# A helical minibinder against an invasion associated locus B family protein

The target was an invasion associated locus B family protein from Hyphomicrobiales, possibly a single domain of it: MTSIKSSWGFRRLALSLSVCAAFLPAQTSAAGGPPESPDAAKKTAALPGGAQAVSETFEDWLVACSVAQGKKRCVINQQQTDAKTQQRLIAVELQPRNGGADGLLVLPFGLELDKGATLKAGDAQIGQTLRFKTCVPQGCVVPVSFEQKTLETLYKAAAVVVTAHAENGQTLSFQISLKGFGPALSRASALGE

The starting binder was a 63-residue minibinder: LTEEEMYMLFNLMFLQMDQQMRQQYRRQGGGGDEADRRFNRMIRRLKRRMRREMMDEWRRQQQ

Predicted structure:
């Protein structure tokens, strides 16, 4: 007596479809830049060669730019990793802004967050004690904002010392090298125009 | 966190990932100039795709 094949309906060979999706690459973004887009073209700086991303090293600093959806964004960054454990000790990213810079510090876990973090260049404290904003899988985040006067101090210094407190009460210090900082920040600003 | 702050955090995550992938590439012997250029292109494309996808996901979570 018949044994019912439970699922014959799908044998209709859905053959006819998958190839059609593959042609989407031909979708038009024909940016076809007609020549003579005059004034804007003269003053607009794109990334070199129309690249979608640029990465350049300035001693201890990396300049990174990208273009997405017509928006150009340039930053500088640095990280330091413990060579033995490969654990990241500190990272920083800054974006140039109207003669200043804004960004983030990322510090390790295990800090007394309520005591914040302080920055010094030589003997000069940079601004007020900063507050931790949140912790994420990469570490604990401290927003930073440097005015032009602060940057002028940093251009003359060899390093920034970031001071925080461990949960056990010990004072911990992390260094950010400023070797290449000025040229890197200037380059990021120029590329971002 | 703001959108700009999230972008920076993803950049720092990719910086760490980039270092790890380059170490792995070097341990396997790397290659000549063309192989290095292919590796660099692959890394750039991967970071761009992942950043876009992570930003889009974060934006959806803000809805």
């Amino acid at each position: 007596m018949t044994s019912i094949k439970s699922s014959w309906g799908f044998r209709r060979l859905a053959l006819s479809l998958s190839v059609c999706a593959a042609f989407l690459p031909a979708q038009t973004s024909a940016a076809g830049g007609p020549p003579e887009s005059p004034d804007a073209a003269k003053k607009t700086a794109a990334l070199p060669g129309g690249a979608q991303a640029v990465s350049e090293t300035f001693e201890d600093w990396l300049v990174a730019c990208s273009v997405a959806q017509g928006k150009k964004r340039c930053v500088i960054n640095q990280q330091q990793t413990d060579a033995k454990t490969q654990q990241r000790l500190i990272a920083v990213e800054l974006q140039p802004r109207n003669g200043g810079a804004d960004g983030l510090l990322v510090l390790p876990f295990g800090l007394e967050l309520d005591k914040g973090a302080t920055l010094k260049a030589g003997d000069a404290q940079i601004g007020q004690t900063l507050r931790f904003k949140t912790c994420v899988p990469q570490g604990c985040v401290v927003p930073v904002s440097f005015e032009q006067k602060t940057l002028e101090t940093l251009y003359k210094a060899a390093a920034v010392v970031v001071t925080a407190h461990a949960e056990n009460g010990q004072t911990l210090s992390f260094q950010i090298s400023l070797k290449g900082f000025g040229p890197a920040l200037s380059r990021a600003s120029a590329l971002g125009e | 966190l703001t959108e700009e702050e999230m972008y920076m955090l993803f950049n720092l995550m990719f910086l760490q990932m980039d270092q790890q992938m380059r170490q792995q590439y070097r341990r396997q012997g790397g290659g000549g100039d063309e192989a290095d250029r292919r590796f660099n292109r692959m890394i750039r494309r991967l970071k761009r795709r992942m950043r876009r996808e992570m930003m889009d996901e974060w934006r959806r979570q803000q809805q």

The site lay mostly on the target's strands. At the start, the binder's first helix covered a nonpolar patch formed by target Ala91, Leu104, Val136 and Val141, bordered by polar residues including Arg73, Gln79, Arg88, Glu93 and Lys133. All structures and outcomes here came from a structural model, so they are plausible predictions that have not been checked by experiment.

Each design was made from the best one so far, the incumbent, and compared with it. Changes were carried forward only where stated.

## The first helix and the nonpolar patch

Changing binder glutamate 5 to glycine gave a design that ranked lower. Glu5 had rested against target Leu104 and Lys133 and formed a salt bridge with the lysine. With glycine, the model could not place the binder reliably. Glycine offers neither a charge nor a side chain to pack, and it tends to loosen helices, so any of these losses could have contributed.

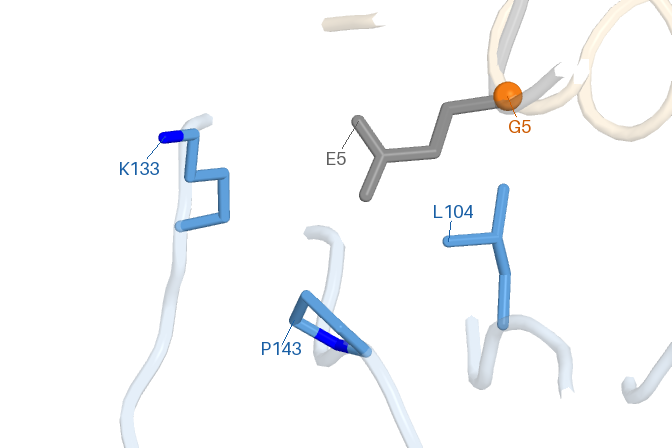
Glutamate 5 to glycine near target Leu104, Lys133 and Pro143, with the old side chain in gray, the new residue in orange and target residues in blue. These views use one predicted model apiece and draw its polar contacts as dashes; a bond that most other predictions lack is treated as absent in the text.

The next design combined glutamate 4 to leucine with leucine 12 to arginine, and was predicted to bind far worse. Binder Glu4 had only brushed target Arg73, Gln95 and Arg97. Leu12 had been more involved, lying against target Ala91 and Glu93 with a backbone hydrogen bond to Arg88. No dependable pose emerged. A long, charged side chain in that partly nonpolar spot was the likelier problem, although the two changes were not separated.

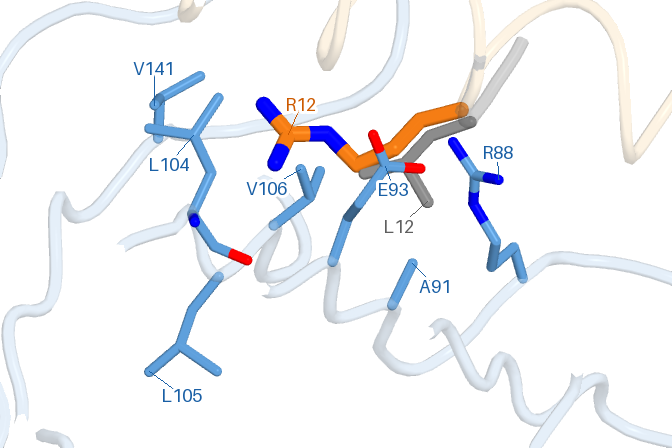
Leucine 12 to arginine, laid onto the earlier pose, near target Arg88, Ala91, Glu93 and Val106.

Leucine 12 to asparagine, on its own, was strongly disfavored by the calculation. The binder's placement was again uncertain. Asparagine is close to leucine in size, but its amide needs hydrogen-bond partners that a surface like target Ala91 cannot supply. Together with the arginine design, this suggested that position 12 needed a nonpolar side chain.

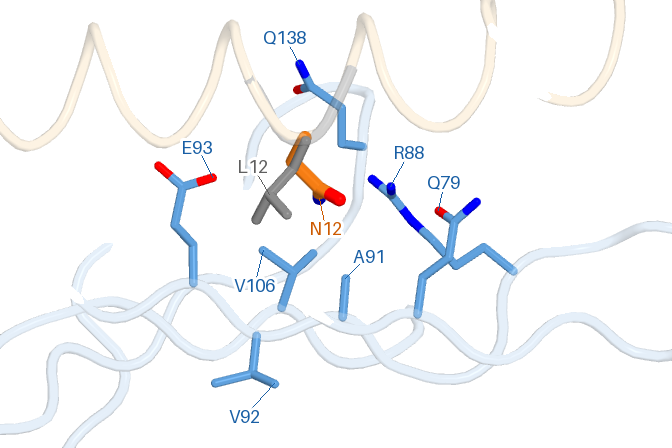
Leucine 12 to asparagine, laid onto the earlier pose, near target Arg88, Ala91, Glu93 and Val106.

With glutamate 5 to aspartate and leucine 9 to tyrosine, the binder ranked much lower. Its Leu9 had sat against target Leu104, Val136 and Val141, and the variant yielded no trustworthy pose. Tyrosine may have been too bulky or polar for that patch, while the shorter aspartate may have reached target Lys133 less easily. Either change could have been responsible.

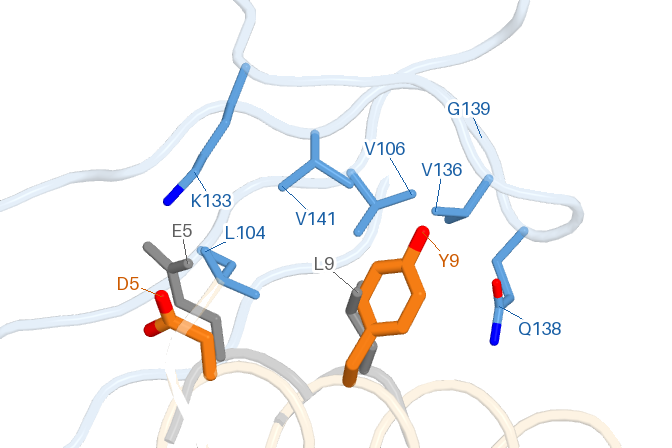
Leucine 9 to tyrosine and glutamate 5 to aspartate, laid onto the earlier pose, near target Leu104, Lys133, Val136 and Val141.

Methionine 13 to phenylalanine left the ranking about where it was. Binder Met13 had leaned on target Gln138, whereas the ring, in a shifted pose, only grazed Gln138 and Arg88. That contact seemed to contribute little.

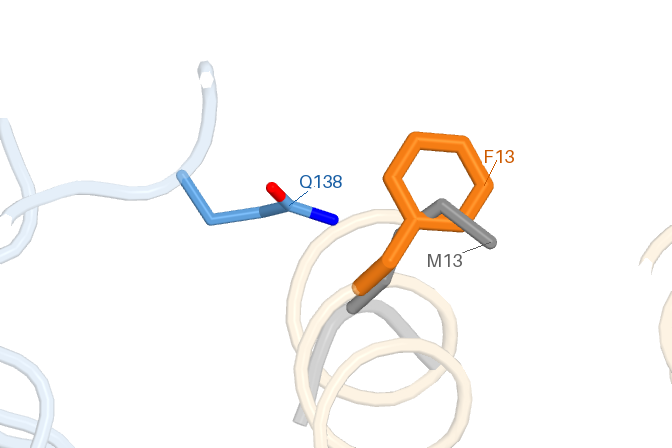
Methionine 13 to phenylalanine beside target Gln138.

A design carrying leucine 9 to histidine and leucine 15 to methionine was predicted to bind much worse. It replaced the binder side chains that had covered the Leu104 patch and Gln79 on the target, and the model settled on no clear pose. Methionine is a mild substitute for leucine, so suspicion fell on the polar histidine ring facing leucine and valines. That reading also fitted the tyrosine design, but position 9 was never changed alone.

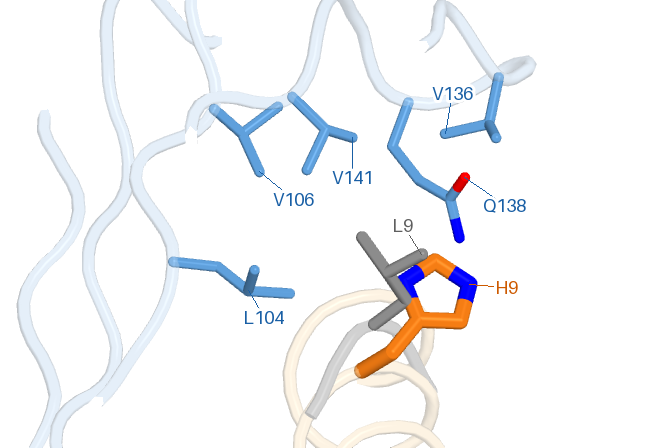
Leucine 9 to histidine, laid onto the earlier pose, near target Leu104, Val136 and Val141.

Changing leucine 12 to isoleucine produced a design that ranked higher, and it became the incumbent. Ile12 kept the contacts with target Ala91 and Glu93 and the backbone hydrogen bond to Arg88, and also reached Val106. The pose shifted: binder Leu15 gained packing against target Asn77 and a backbone hydrogen bond to Gln79, and binder Arg51 formed a hydrogen bond to target Ser66. Unlike asparagine or arginine, isoleucine kept the position nonpolar, and its branching nearer the backbone probably fitted the surface better than leucine's.

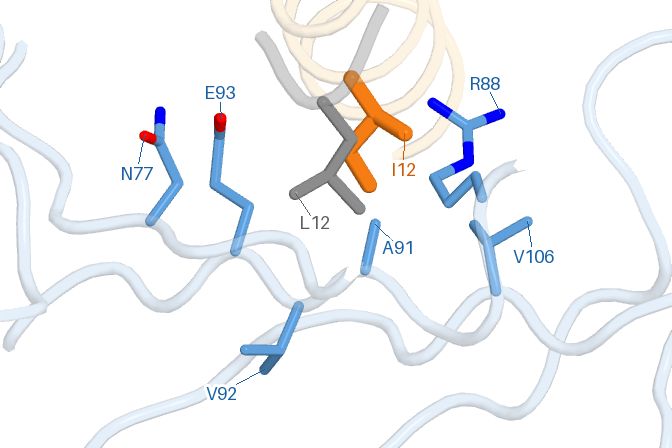
Leucine 12 to isoleucine among target Arg88, Ala91, Glu93 and Val106.

Glutamate 4 to arginine made no real difference to the ranking. In the incumbent, binder Glu4 had made only glancing contact with target Arg73 and Gln95. The arginine lay against target Arg97, bringing two positive charges close together. The added packing and the repulsion may have cancelled, or the position may simply have mattered little.

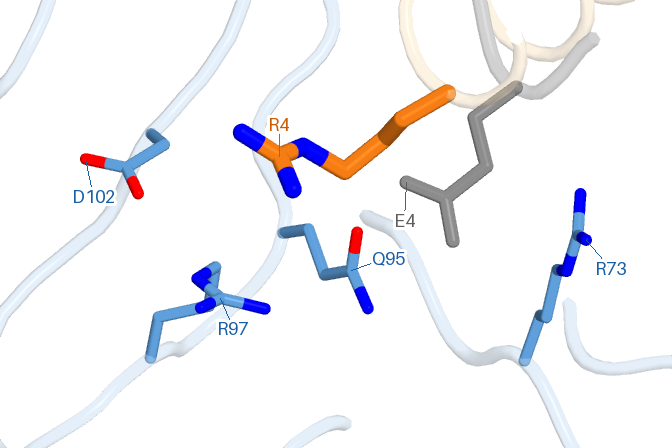
Glutamate 4 to arginine near target Arg73, Gln95 and Arg97.

## The second helix and the target surface around it

The calculation was indifferent to glutamate 53 to glutamine. Neither side chain held a steady contact with the target, so removing the charge from this part of the binder's second helix had no obvious interaction to disturb.

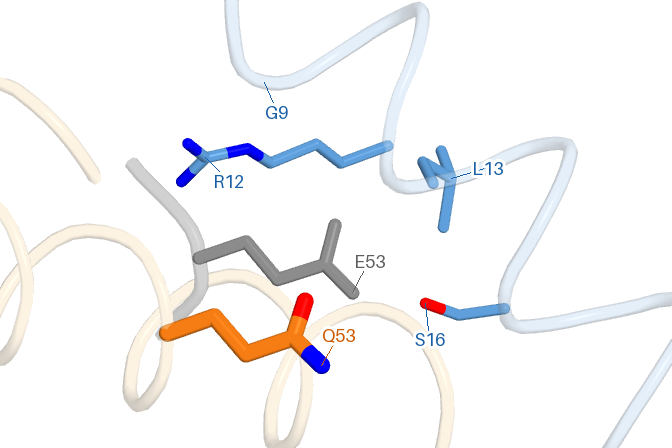
Glutamate 53 to glutamine, with target Arg12, Leu13 and Ser16 drawn.

Glutamate 57 to tryptophan was predicted to bind worse. The pose shifted, but neither the old nor the new residue touched the target consistently, and the contacts did not explain the drop.

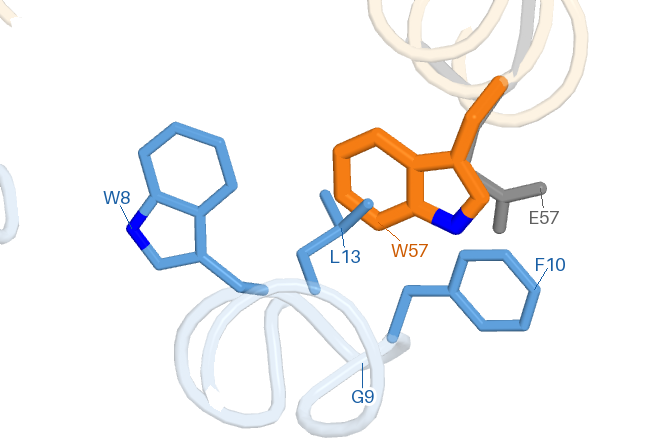
Glutamate 57 to tryptophan, with the old binder laid onto the new pose and target Trp8, Phe10 and Leu13 drawn.

After arginine 49 to tyrosine, the design ranked about level with the incumbent. Position 49 had no lasting target contact in either form. Binder Met54 picked up a contact with target Leu13, with no evident benefit.

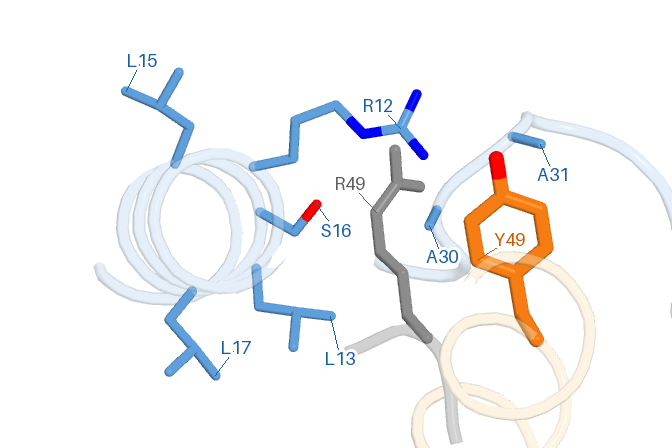
Arginine 49 to tyrosine, with target Arg12, Leu13, Ser16 and Leu17 drawn.

Arginine 48 to histidine was favored by the calculation and was carried forward alongside Ile12. Like the arginine, His48 lay against target Gln52 and Ala53. As the pose shifted, binder Arg44 gained a contact with target Val54, while binder Arg51 lost its hydrogen bond to target Ser66. A compact, mostly neutral ring may have let the helix sit more comfortably, although this exchange of contacts offered no clear explanation.

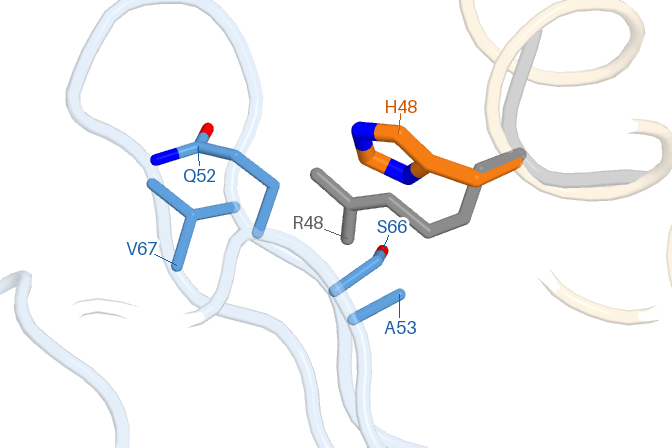
Arginine 48 to histidine, with the old binder laid onto the new pose, near target Gln52, Ala53, Ser66 and Val67.

## The edges of the interface

Pairing glutamate 4 to tyrosine with arginine 59 to threonine gave a design that ranked far lower. In the incumbent's pose, binder Glu4 had a salt bridge with target Arg73. Tyrosine gave that up, lying instead against Arg73, Val75 and Gln95 and hydrogen bonding to Gln95. Binder Arg59 had hydrogen bonded to target Gln69 while sitting near the like charge of Arg73, whereas threonine made no steady contact. The pose moved, and binder Arg44 lost its contact with target Val54. The lost polar interactions may have outweighed the new packing, but the cost could not be assigned to either change.

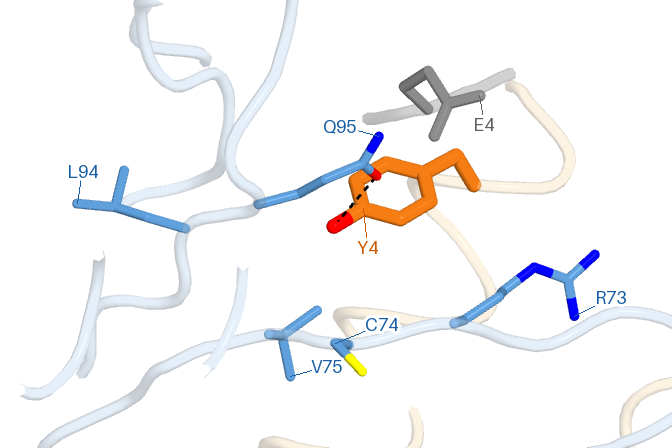
Glutamate 4 to tyrosine against target Arg73, Val75 and Gln95.

The design with arginine 44 to leucine and arginine 52 to asparagine was predicted to bind better, and both changes joined the incumbent. Binder Arg44 had rested on target Ala53 and Val54, and Leu44 rested on Val54 and Ser55. Position 52 went from no steady contact to a faint one with target Ala68. Leucine plausibly suited the valine better, and removing two positive charges may have eased repulsion within an arginine-rich helix. Neither change was tested alone.

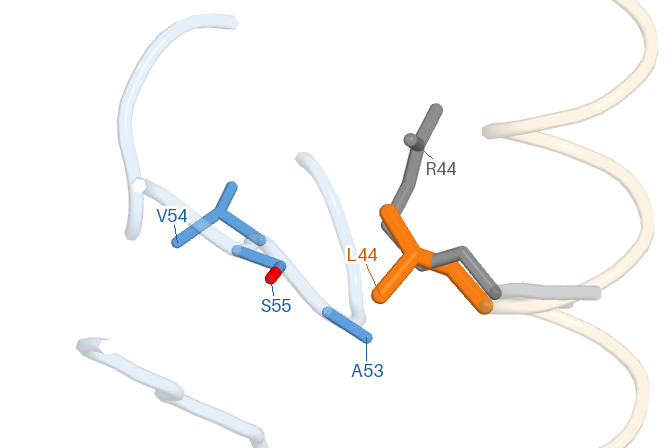
Arginine 44 to leucine beside target Ala53, Val54 and Ser55.

Glutamate 4 to aspartate was neither favored nor disfavored. Binder Glu4 by then formed salt bridges with target Lys71 and Arg73 and lay against Arg73. The shorter aspartate kept the Arg73 bridge, lost the one to Lys71 and gained a hydrogen bond to Gln95, apparently an even trade.

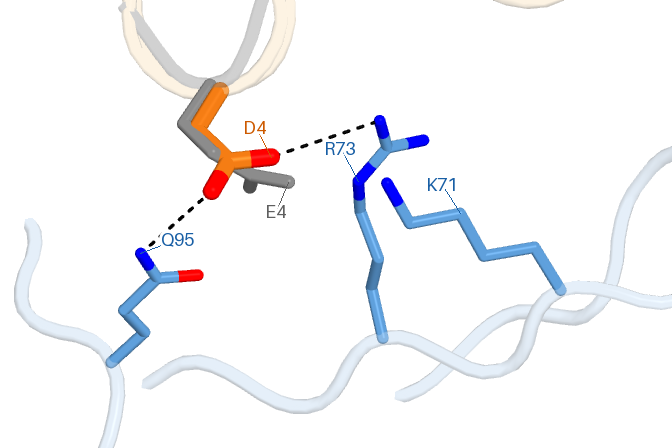
Glutamate 4 to aspartate, with the old binder laid onto the new pose, near target Lys71, Arg73 and Gln95.

Predicted binding was essentially unchanged by glutamine 23 to alanine. Binder Gln23 had only skimmed target Gln86, and alanine made no steady contact, so there seemed to be little to lose.

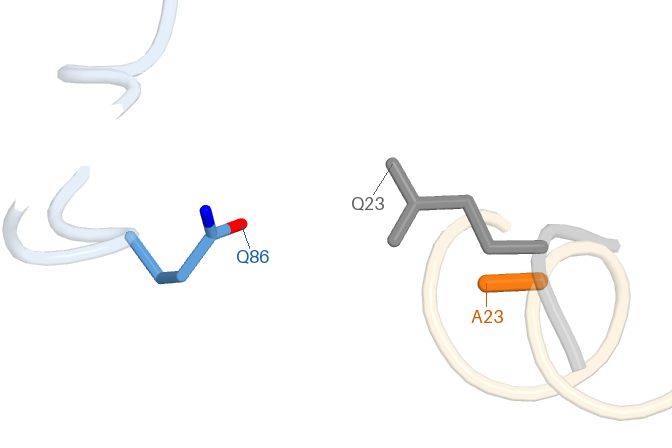
Glutamine 23 to alanine near target Gln86.

## What the target wanted from a binder

The best design overall carried leucine 12 to isoleucine, arginine 44 to leucine, arginine 48 to histidine and arginine 52 to asparagine. It ranked far higher than the start, and its interface was predicted with confidence.

Its sequence was: LTEEEMYMLFNIMFLQMDQQMRQQYRRQGGGGDEADRRFNRMILRLKHRMRNEMMDEWRRQQQ

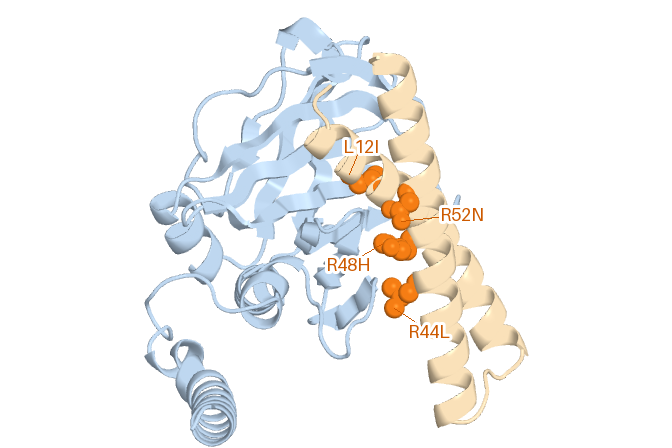
The whole final complex, with the target in pale blue, the binder in pale orange and the side chains that differ from the start as orange spheres.

The predictions favored a nonpolar core on the binder's first helix. Isoleucine was the preferred residue tried at position 12, against target Ala91 and Val106. Leu9 covered target Leu104, Val136 and Val141, with binder Met8 beside it on Leu104.

Around that core, they favored keeping Glu5 against target Lys133. Binder Tyr7, Asn11 and Gln19 hydrogen bonded to target Ser66, Glu93 and Gln79 respectively, though none was varied. An acid at position 4 complemented target Arg73, but arginine had been tolerated there in an earlier pose.

On the second helix, the calculation preferred histidine at 48, which in the final model lay against target Gln52 and Ala53 and hydrogen bonded to the backbone of Val67. It also preferred leucine at 44, on target Val54, in combination with asparagine at 52. Binder positions 13, 23, 49 and 53 each accepted the substitution tried.

The predictions argued against a polar side chain at binder position 12, glycine at 5 and tryptophan at 57. Less certainly, because they appeared only in paired changes, they argued against arginine at 12, polar rings at 9, and tyrosine at 4 together with threonine at 59.